# Nanobody changes at a bacterial plasmid stabilization protein

A phenylalanine on one helix of the target, a bacterial plasmid stabilization system protein, marked the site where the starting nanobody sat. Leucines and an isoleucine from a neighbouring helix and strand lay nearby, among charged and polar side chains.

Target sequence: MYNLIIRPRAEKHFAKLPQKLQERVLKGLRKLESDPFQAGLDIKKLAGTQRSYRLRISEIRVIYQLDTNSHQVSVEDIDFRRTTTY

Starting nanobody: QVQLQESGGGLVQAGGSLRLSCTVSGRIYVTDPIGWFRQAAGKGREFVAAMFWKVGVTYHTDSVKGRFTISKDSAKNTMYLQMNSLKPEDTAVYYCAHTDRFVLTLTESTADNWGQGTQVTVSS

Structure prediction before any mutation:
């Protein structure tokens, strides 16, 4: 089990989400806290970083850093996926 | 400040049911967990169940899974703990607790606000 910390930017964005998305995000974050390596989580490592990852929950992207030595997950951002394309 | 007051404790026979109430005064934010702990005589406080008040996401310890249900009534600003299939081992003082910190797991060390407690006694 990991210690999950939610950084101020992520907390601010979370508070503005619609309640249904807040519910889904909380459930996803609890799964991440329990086991960040469990199957069924939609996770990708972010290229060019050592310990940053993206968890997808519905239309929400969660950016976090994982420290396996200290058993810590630091949630850096919670925001809608970008859909800007040409 | 959030103020918490428990009620609904009492004496009940094993296999019985009891519903505890926790009346909340003050503002609880969407990021605030609130929940129940219990303390048996001569033991430390043990987590029972918690929820995120505004969202309604709940969680509980394994030993009460399927027997206890946490819920709320927003109109009455009251959190409940419905306790079914009670066992003598459930005998304890039950406390409601809250923190204004955004934590996913409410613990004794992260809880900042506590009620005075209500005694639940389960006789065999």
């Amino acid at each position: 089990m990991y210690n999950l910390i939610i950084r101020p930017r992520a907390e601010k964005h979370f508070a503005k989400l619609p309640q249904k998305l807040q519910e889904r995000v909380l459930k996803g974050l609890r799964k991440l806290e329990s086991d960040p390596f469990q199957a069924g989580l939609d996770i990708k490592k972010l290229a060019g970083t050592q310990r940053s990852y993206r968890l997808r929950i519905s239309e929400i992207r969660v950016i976090y850093q994982l420290d396996t030595n200290s058993h810590q997950v630091s949630v850096e951002d919670i925001d809608f996926r970008r859909t800007t394309t040409y | 400040q959030v103020q918490l007051q428990e009620s609904g404790g009492g004496l009940v026979q094993a296999g019985g049911s009891l519903r505890l109430s926790c009346t909340v005064s003050g503002r609880i934010y969407v990021t605030d967990p609130i929940g129940w702990f219990r303390q048996a005589a001569g033991k430390g406080r043990e987590f029972v169940a918690a929820m995120f008040w505004k969202v309604g996401v709940t969680y509980h310890t394994d030993s009460v899974k399927g027997r206890f249900t946490i819920s709320k009534d927003s109109a009455k600003n009251t959190m409940y703990l419905q306790m079914n299939s009670l066992k003598p081992e459930d005998t304890a003082v039950y406390y409601c607790a809250h923190t204004d910190r955004f934590v996913l797991t409410l613990t004794e060390s992260t809880a900042d606000n506590w009620g005075q407690g209500t005694q639940v006694t389960v006789s065999s």

All structures and binding outcomes described here came from computation, and none was measured. Residues are numbered sequentially along each chain rather than by an antibody scheme. Each variant was built on and compared with the baseline, the best design up to that point.

## 1. I34V

Ile34, in the binder's CDR1, had no lasting contact with the target and was shortened to valine. The change was expected to hurt, and the starting design remained the baseline. The variant could not be placed reliably on the target. Contacts did not explain this, though Ile34 may have supported the loop from within.

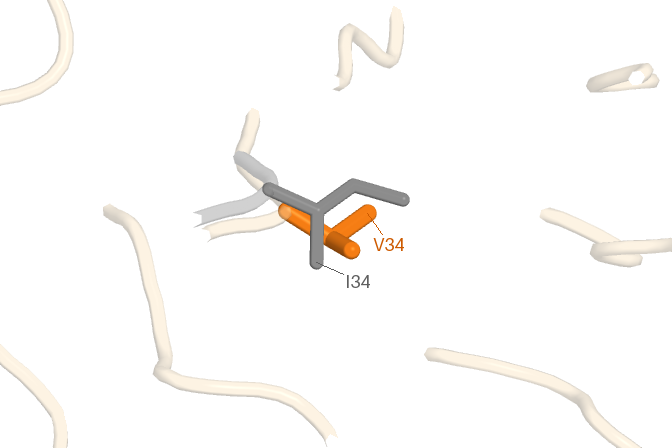
The I34V change, with the old side chain in gray and the new in orange; target residues, blue in close-ups, are too distant to be drawn here. Each close-up shows one of several predicted models, with close polar atoms joined by dashes; the text counts only contacts that most of the models share.

## 2. Y59F

This change removed the hydroxyl from CDR2 Tyr59, which rested against the target's Arg30. The modelled interface improved, and Y59F entered the baseline. Phe59 lay against the same arginine, suggesting that the ring was enough for this contact, but the unchanged partner left the gain unexplained.

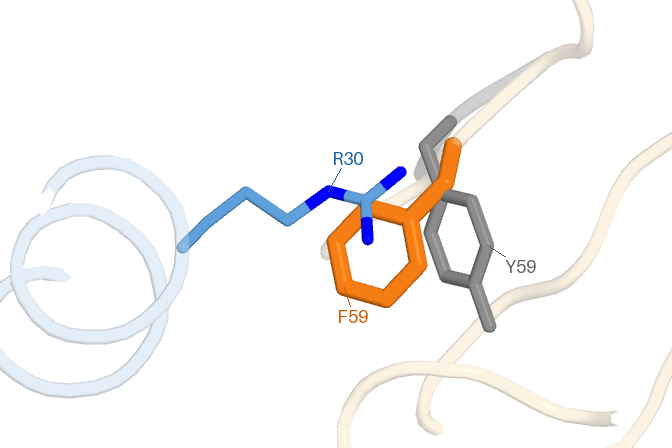
Y59F beside the target's Arg30.

## 3. V55Y

Val55 in CDR2 sat against Gln22, Glu23 and Leu26 on a target helix. With tyrosine in its place, the modelled interface deteriorated sharply, and the change was dropped. No dependable binding arrangement emerged, probably because the large ring could not fit where valine had.

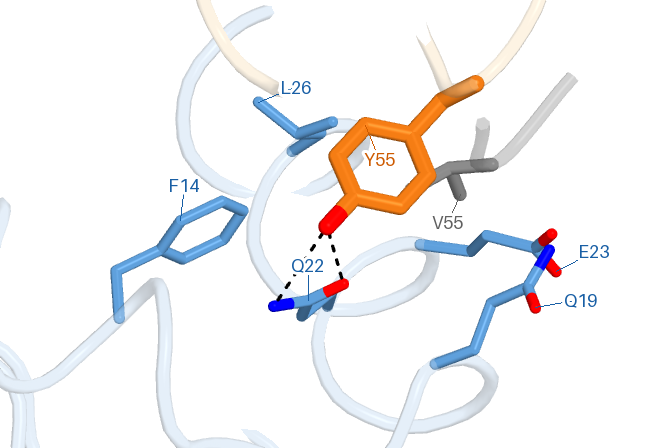
V55Y with target residues Phe14, Gln19, Gln22, Glu23 and Leu26.

## 4. V57L

Leucine replaced CDR2 Val57, which touched the target's Glu23 and Leu26. This was expected to hurt, so valine stayed. Leu57 kept Leu26 but traded Glu23 for Lys27, and the binder's Val55 lost contact with the target's Gln22. The longer side chain may have nudged the loop along the helix.

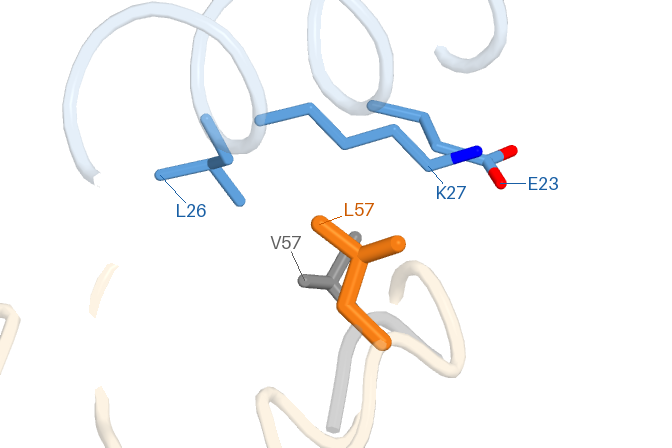
V57L near the target's Glu23, Leu26 and Lys27.

## 5. T31N/F102L

In the baseline, CDR1 Thr31 touched the target's Glu11 and Phe14, while CDR3 Phe102 lay among Ile6, Glu11, Phe14 and Leu26. Changing them to asparagine and leucine was expected to hurt badly, and neither was kept. The complex could no longer be modelled with confidence. Losing the aromatic ring from a largely nonpolar patch was a plausible cause, but the two changes were not separated.

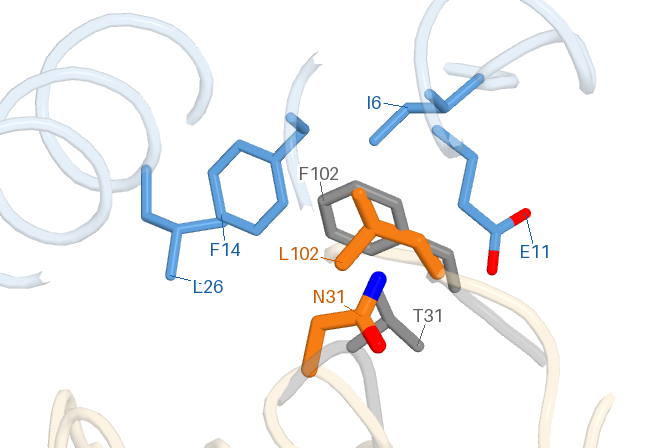
T31N/F102L with target residues Ile6, Glu11, Phe14 and Leu26.

## 6. V30P

Proline was substituted for CDR1 Val30, which leaned on the target's Ala15. A large deterioration of the modelled interface followed, and the baseline stood. The variant found no convincing position on the target. Proline restricts the backbone and lacks an amide hydrogen, so it may have distorted the loop.

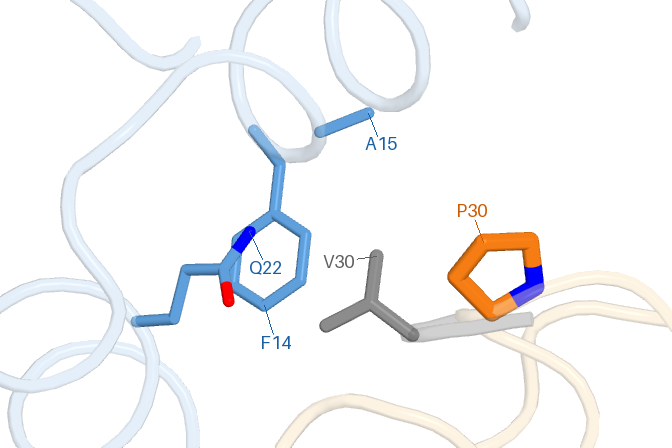
V30P near the target's Phe14, Ala15 and Gln22.

## 7. F52Y/F59S/F102Y

Three binder phenylalanines changed together: Phe52 on the target's Leu26, Phe59 on Arg30, and Phe102 among Ile6, Glu11, Phe14 and Leu26. The modelled interface deteriorated severely, and the set was discarded. No reliable complex remained to inspect. Hydroxyls added in nonpolar surroundings, the loss of the ring beside Arg30, or both could have been responsible.

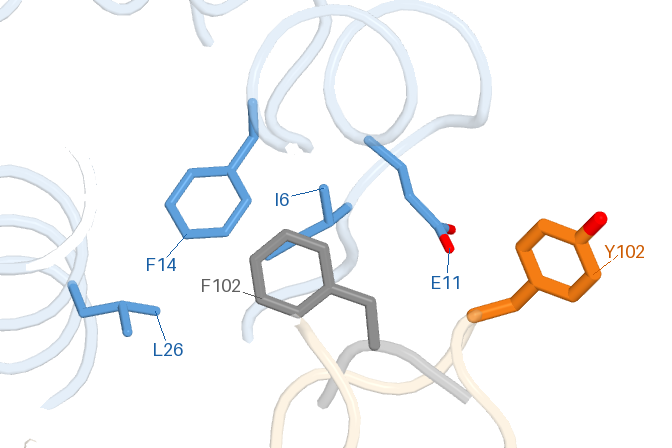
F102Y, with the variant laid onto the earlier design's pose, among the target's Ile6, Glu11, Phe14 and Leu26.

## 8. F59Y/T105S

The binder's Phe59, against the target's Arg30, returned to tyrosine, and serine replaced CDR3 Thr105, which hydrogen-bonded to Arg30 and Glu33. The pair was expected to hurt and was not carried forward. Tyr59 still touched Arg30 and the binder's Leu104 reached the target's Ile6, but Ser105 bonded only to Glu33. That lost bond may have mattered, although undoing the gain from Y59F could also account for the result.

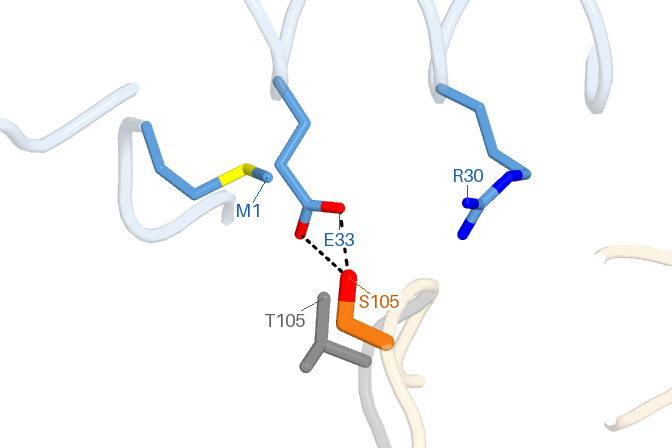
T105S with target residues Met1, Arg30 and Glu33.

## 9. V55L

The binder's Val55, against the target's Gln22, Glu23 and Leu26, was lengthened to leucine. The change was expected to hurt greatly, and valine was retained. As with tyrosine, the binder's placement became uncertain. Since an aliphatic and an aromatic replacement both fared poorly, limited room seemed the likeliest explanation.

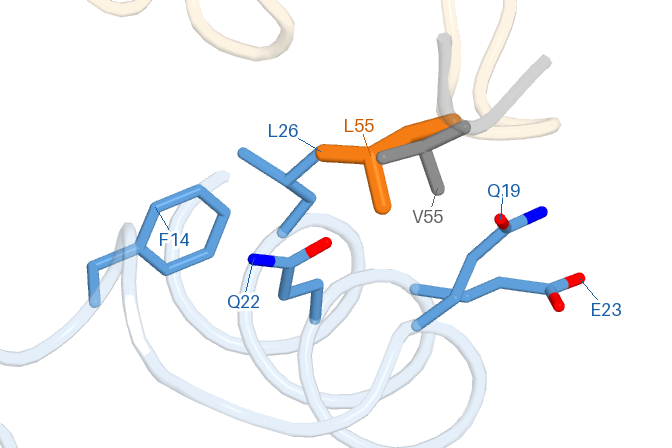
V55L, with the variant laid onto the earlier design's pose, beside the target's Phe14, Gln19, Gln22, Glu23 and Leu26.

## 10. L104I

CDR3 Leu104, which in this baseline touched the target's Leu29, became its isomer isoleucine. This was expected to help, and it joined Y59F in the baseline. Ile104 contacted Ile6 and Arg30 as well as Leu29. Branching closer to the backbone probably suited the space between the target's strand and helix without adding bulk.

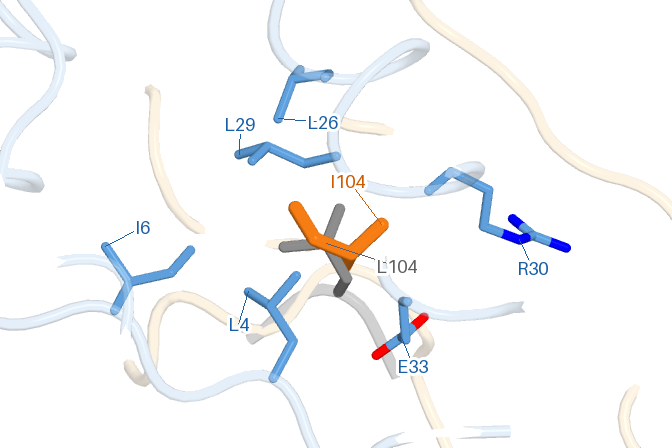
L104I among the target's Leu4, Ile6, Leu26, Leu29, Arg30 and Glu33.

## 11. P33Q/F59Y

Glutamine replaced CDR1 Pro33, which had no consistent target partner, and the binder's Phe59, on the target's Arg30, again became tyrosine. The modelled interface improved, and both changes were kept. Gln33 made no lasting contact and Tyr59 stayed on Arg30, while the binder's Ile104 gained contact with the target's Leu4 and a backbone hydrogen bond to Arg30. Removing proline may have let the loops settle differently, but neither change was tested alone on this baseline.

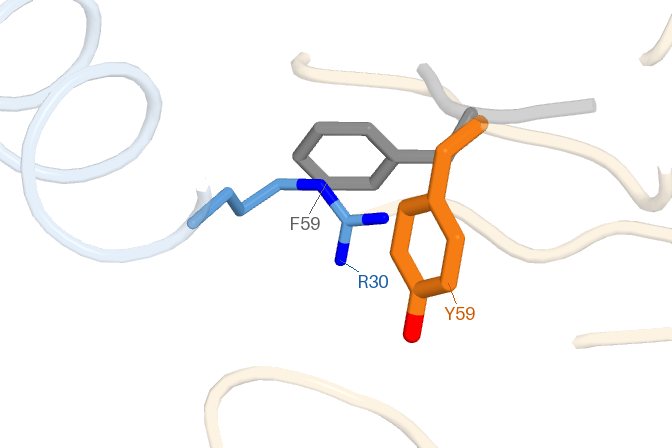
F59Y beside the target's Arg30.

## 12. D32E

Asp32 in CDR1, with no regular contact across the interface, was extended to glutamate. The modelled interface held roughly level, and the baseline kept aspartate. Glu32 also found no partner. Elsewhere, the binder's Val30 gained the target's Phe14, and Val55 moved from Gln22, Glu23 and Leu26 to Gln19. Keeping the charge may have made the change tolerable, though it was unclear why the shifted contacts mattered so little.

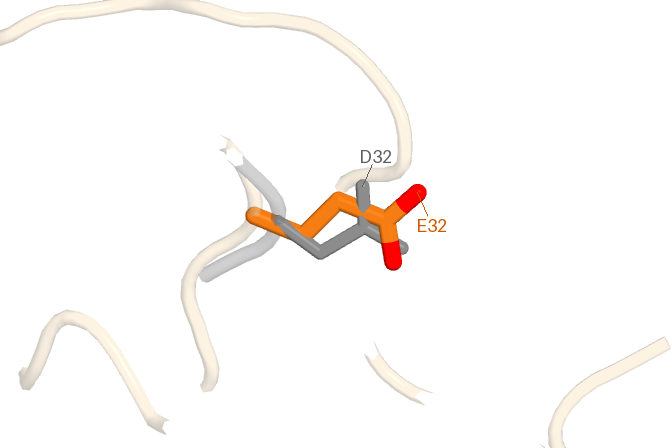
D32E, with no target residue near enough to be drawn.

## 13. Y29S/T105S/A111V

Of these binder residues, only Thr105 engaged the target consistently, through hydrogen bonds to Arg30 and Glu33; CDR1 Tyr29 and CDR3 Ala111 did not. Together the changes were expected to help, and all three passed into the baseline. Ser105 kept both partners this time, while Ser29 and Val111 gained none. A small hydroxyl side chain appeared sufficient at position 105, but the contacts did not reveal the source of the gain.

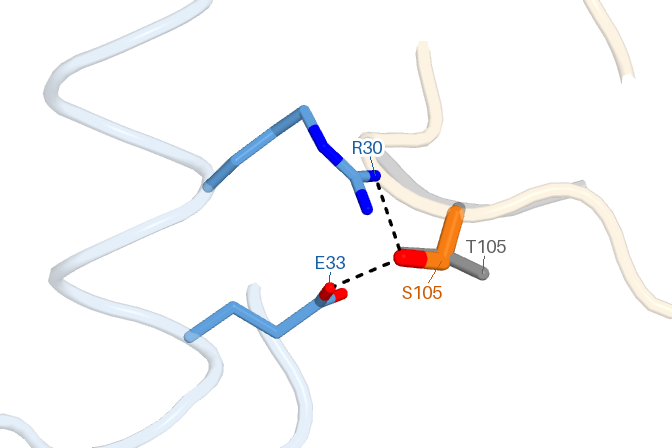
T105S with the target's Arg30 and Glu33.

## 14. T31W/V57G/I104Y

These changes spanned all three CDRs. Thr31 had touched the target's Phe14, Val57 its Glu23 and Leu26, and Ile104 its Leu4, Ile6, Leu29, Arg30 and Glu33. The modelled interface deteriorated greatly, leaving the baseline as it was. No trustworthy placement was found. The bulky rings may have crowded the interface while glycine removed packing, but their separate effects were unknown.

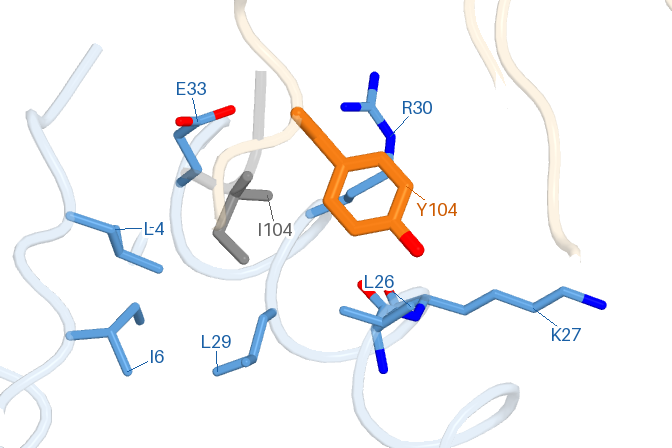
I104Y, with the variant laid onto the earlier design's pose, among the target's Leu4, Ile6, Leu26, Lys27, Leu29, Arg30 and Glu33.

## 15. F102I

The binder's Phe102, among the target's Ile6, Glu11, Phe14 and Leu26, was changed to isoleucine. This was expected to hurt severely and was not adopted. Ile102 kept Ile6 and Glu11 and formed a backbone-to-backbone hydrogen bond with Ile6, but lost Phe14 and Leu26. The binder's Ile104 also lost Ile6. The smaller side chain apparently could not bridge the patch as the ring had.

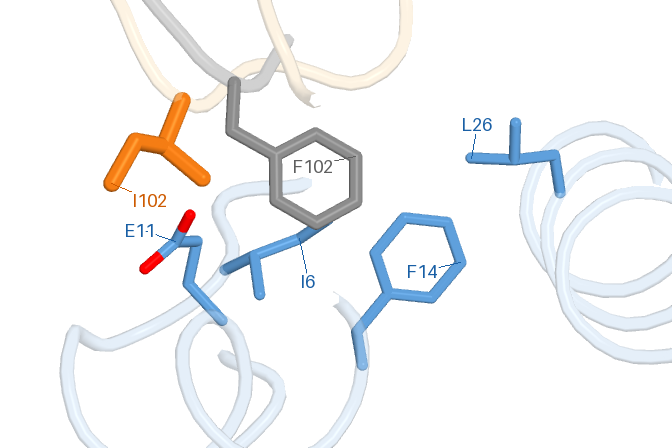
F102I with target residues Ile6, Glu11, Phe14 and Leu26.

## 16. V55I/I104E

The binder's Val55 lay against the target's Gln22, Glu23 and Leu26, with a backbone hydrogen bond to Gln19. Ile104 touched Leu4, Ile6, Leu29, Arg30 and Glu33, with a backbone hydrogen bond to Arg30. With isoleucine and glutamate in their places, the modelled interface deteriorated heavily, and both were dropped.

The binder sat differently on the target: Ile55 met Ile6 and Phe14, while Glu104 hydrogen-bonded to Gln19, close to the likewise negative Glu23. A charge was probably unwelcome in the space Ile104 had filled, although extra bulk at position 55 could have contributed.

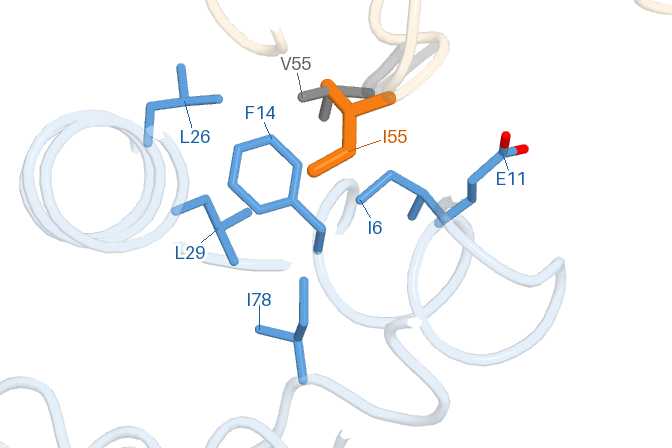
V55I, with the old binder laid onto the new pose, near the target's Ile6, Glu11, Phe14, Leu26, Leu29 and Ile78.

## 17. F102Y

A hydroxyl was added to the binder's Phe102, in its seat among the target's Ile6, Glu11, Phe14 and Leu26. The change was expected to hurt a great deal, so phenylalanine stayed. Tyr102 touched Ile6, Pro8 and Glu11 and bonded to Ile6 backbone to backbone, but like isoleucine it lost Phe14 and Leu26.

The binder's Val30 and Val55 picked up Phe14, and Ile104 lost Ile6 while gaining a backbone-to-backbone bond with Leu4. The hydroxyl probably kept the ring from seating properly, a loss that the new contacts did not appear to offset.

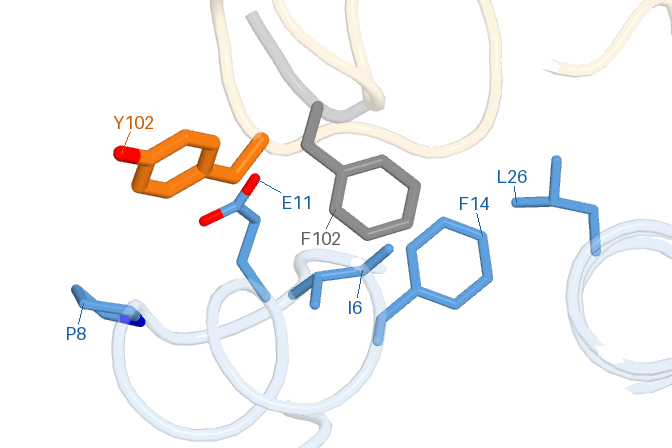
F102Y among the target's Ile6, Pro8, Glu11, Phe14 and Leu26.

## The resulting design and what the target favored

The best design was variant 13, which carried Y29S/P33Q/L104I/T105S/A111V relative to the start, with position 59 back at tyrosine. Its interface was modelled with confidence and was predicted to be far better than the starting one.

Final nanobody: QVQLQESGGGLVQAGGSLRLSCTVSGRISVTDQIGWFRQAAGKGREFVAAMFWKVGVTYHTDSVKGRFTISKDSAKNTMYLQMNSLKPEDTAVYYCAHTDRFVISLTESTVDNWGQGTQVTVSS

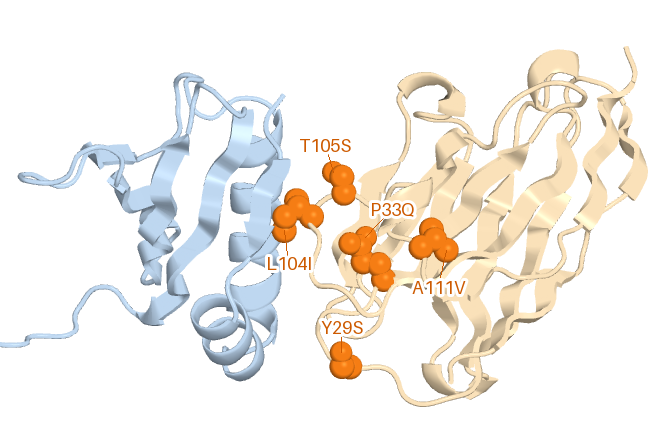
The whole final complex, with the target in pale blue, the binder in pale orange and the side chains that differ from the start as orange spheres.

The predictions favored a binder anchored by closely fitting nonpolar side chains in CDR3. Phenylalanine at 102 reached the target's Phe14 and Leu26, which neither isoleucine nor tyrosine did. Isoleucine at 104 bridged the target's Leu4 and Ile6 to its Leu29 and Arg30. In CDR2, compact valines were preferred at 55 and 57, joining Phe52 around the target's Leu26, while CDR1 Val30 and Thr31 covered Ala15 and Phe14.

Beside the target's Arg30 and Glu33, the favored designs had phenylalanine or tyrosine at 59 and threonine or serine at 105. The predictions argued against larger side chains at 55 or 57, proline at 30, shortening Ile34 and replacing Phe102. They also disfavored an aromatic ring or a negative charge at 104, though these were tried only alongside other changes.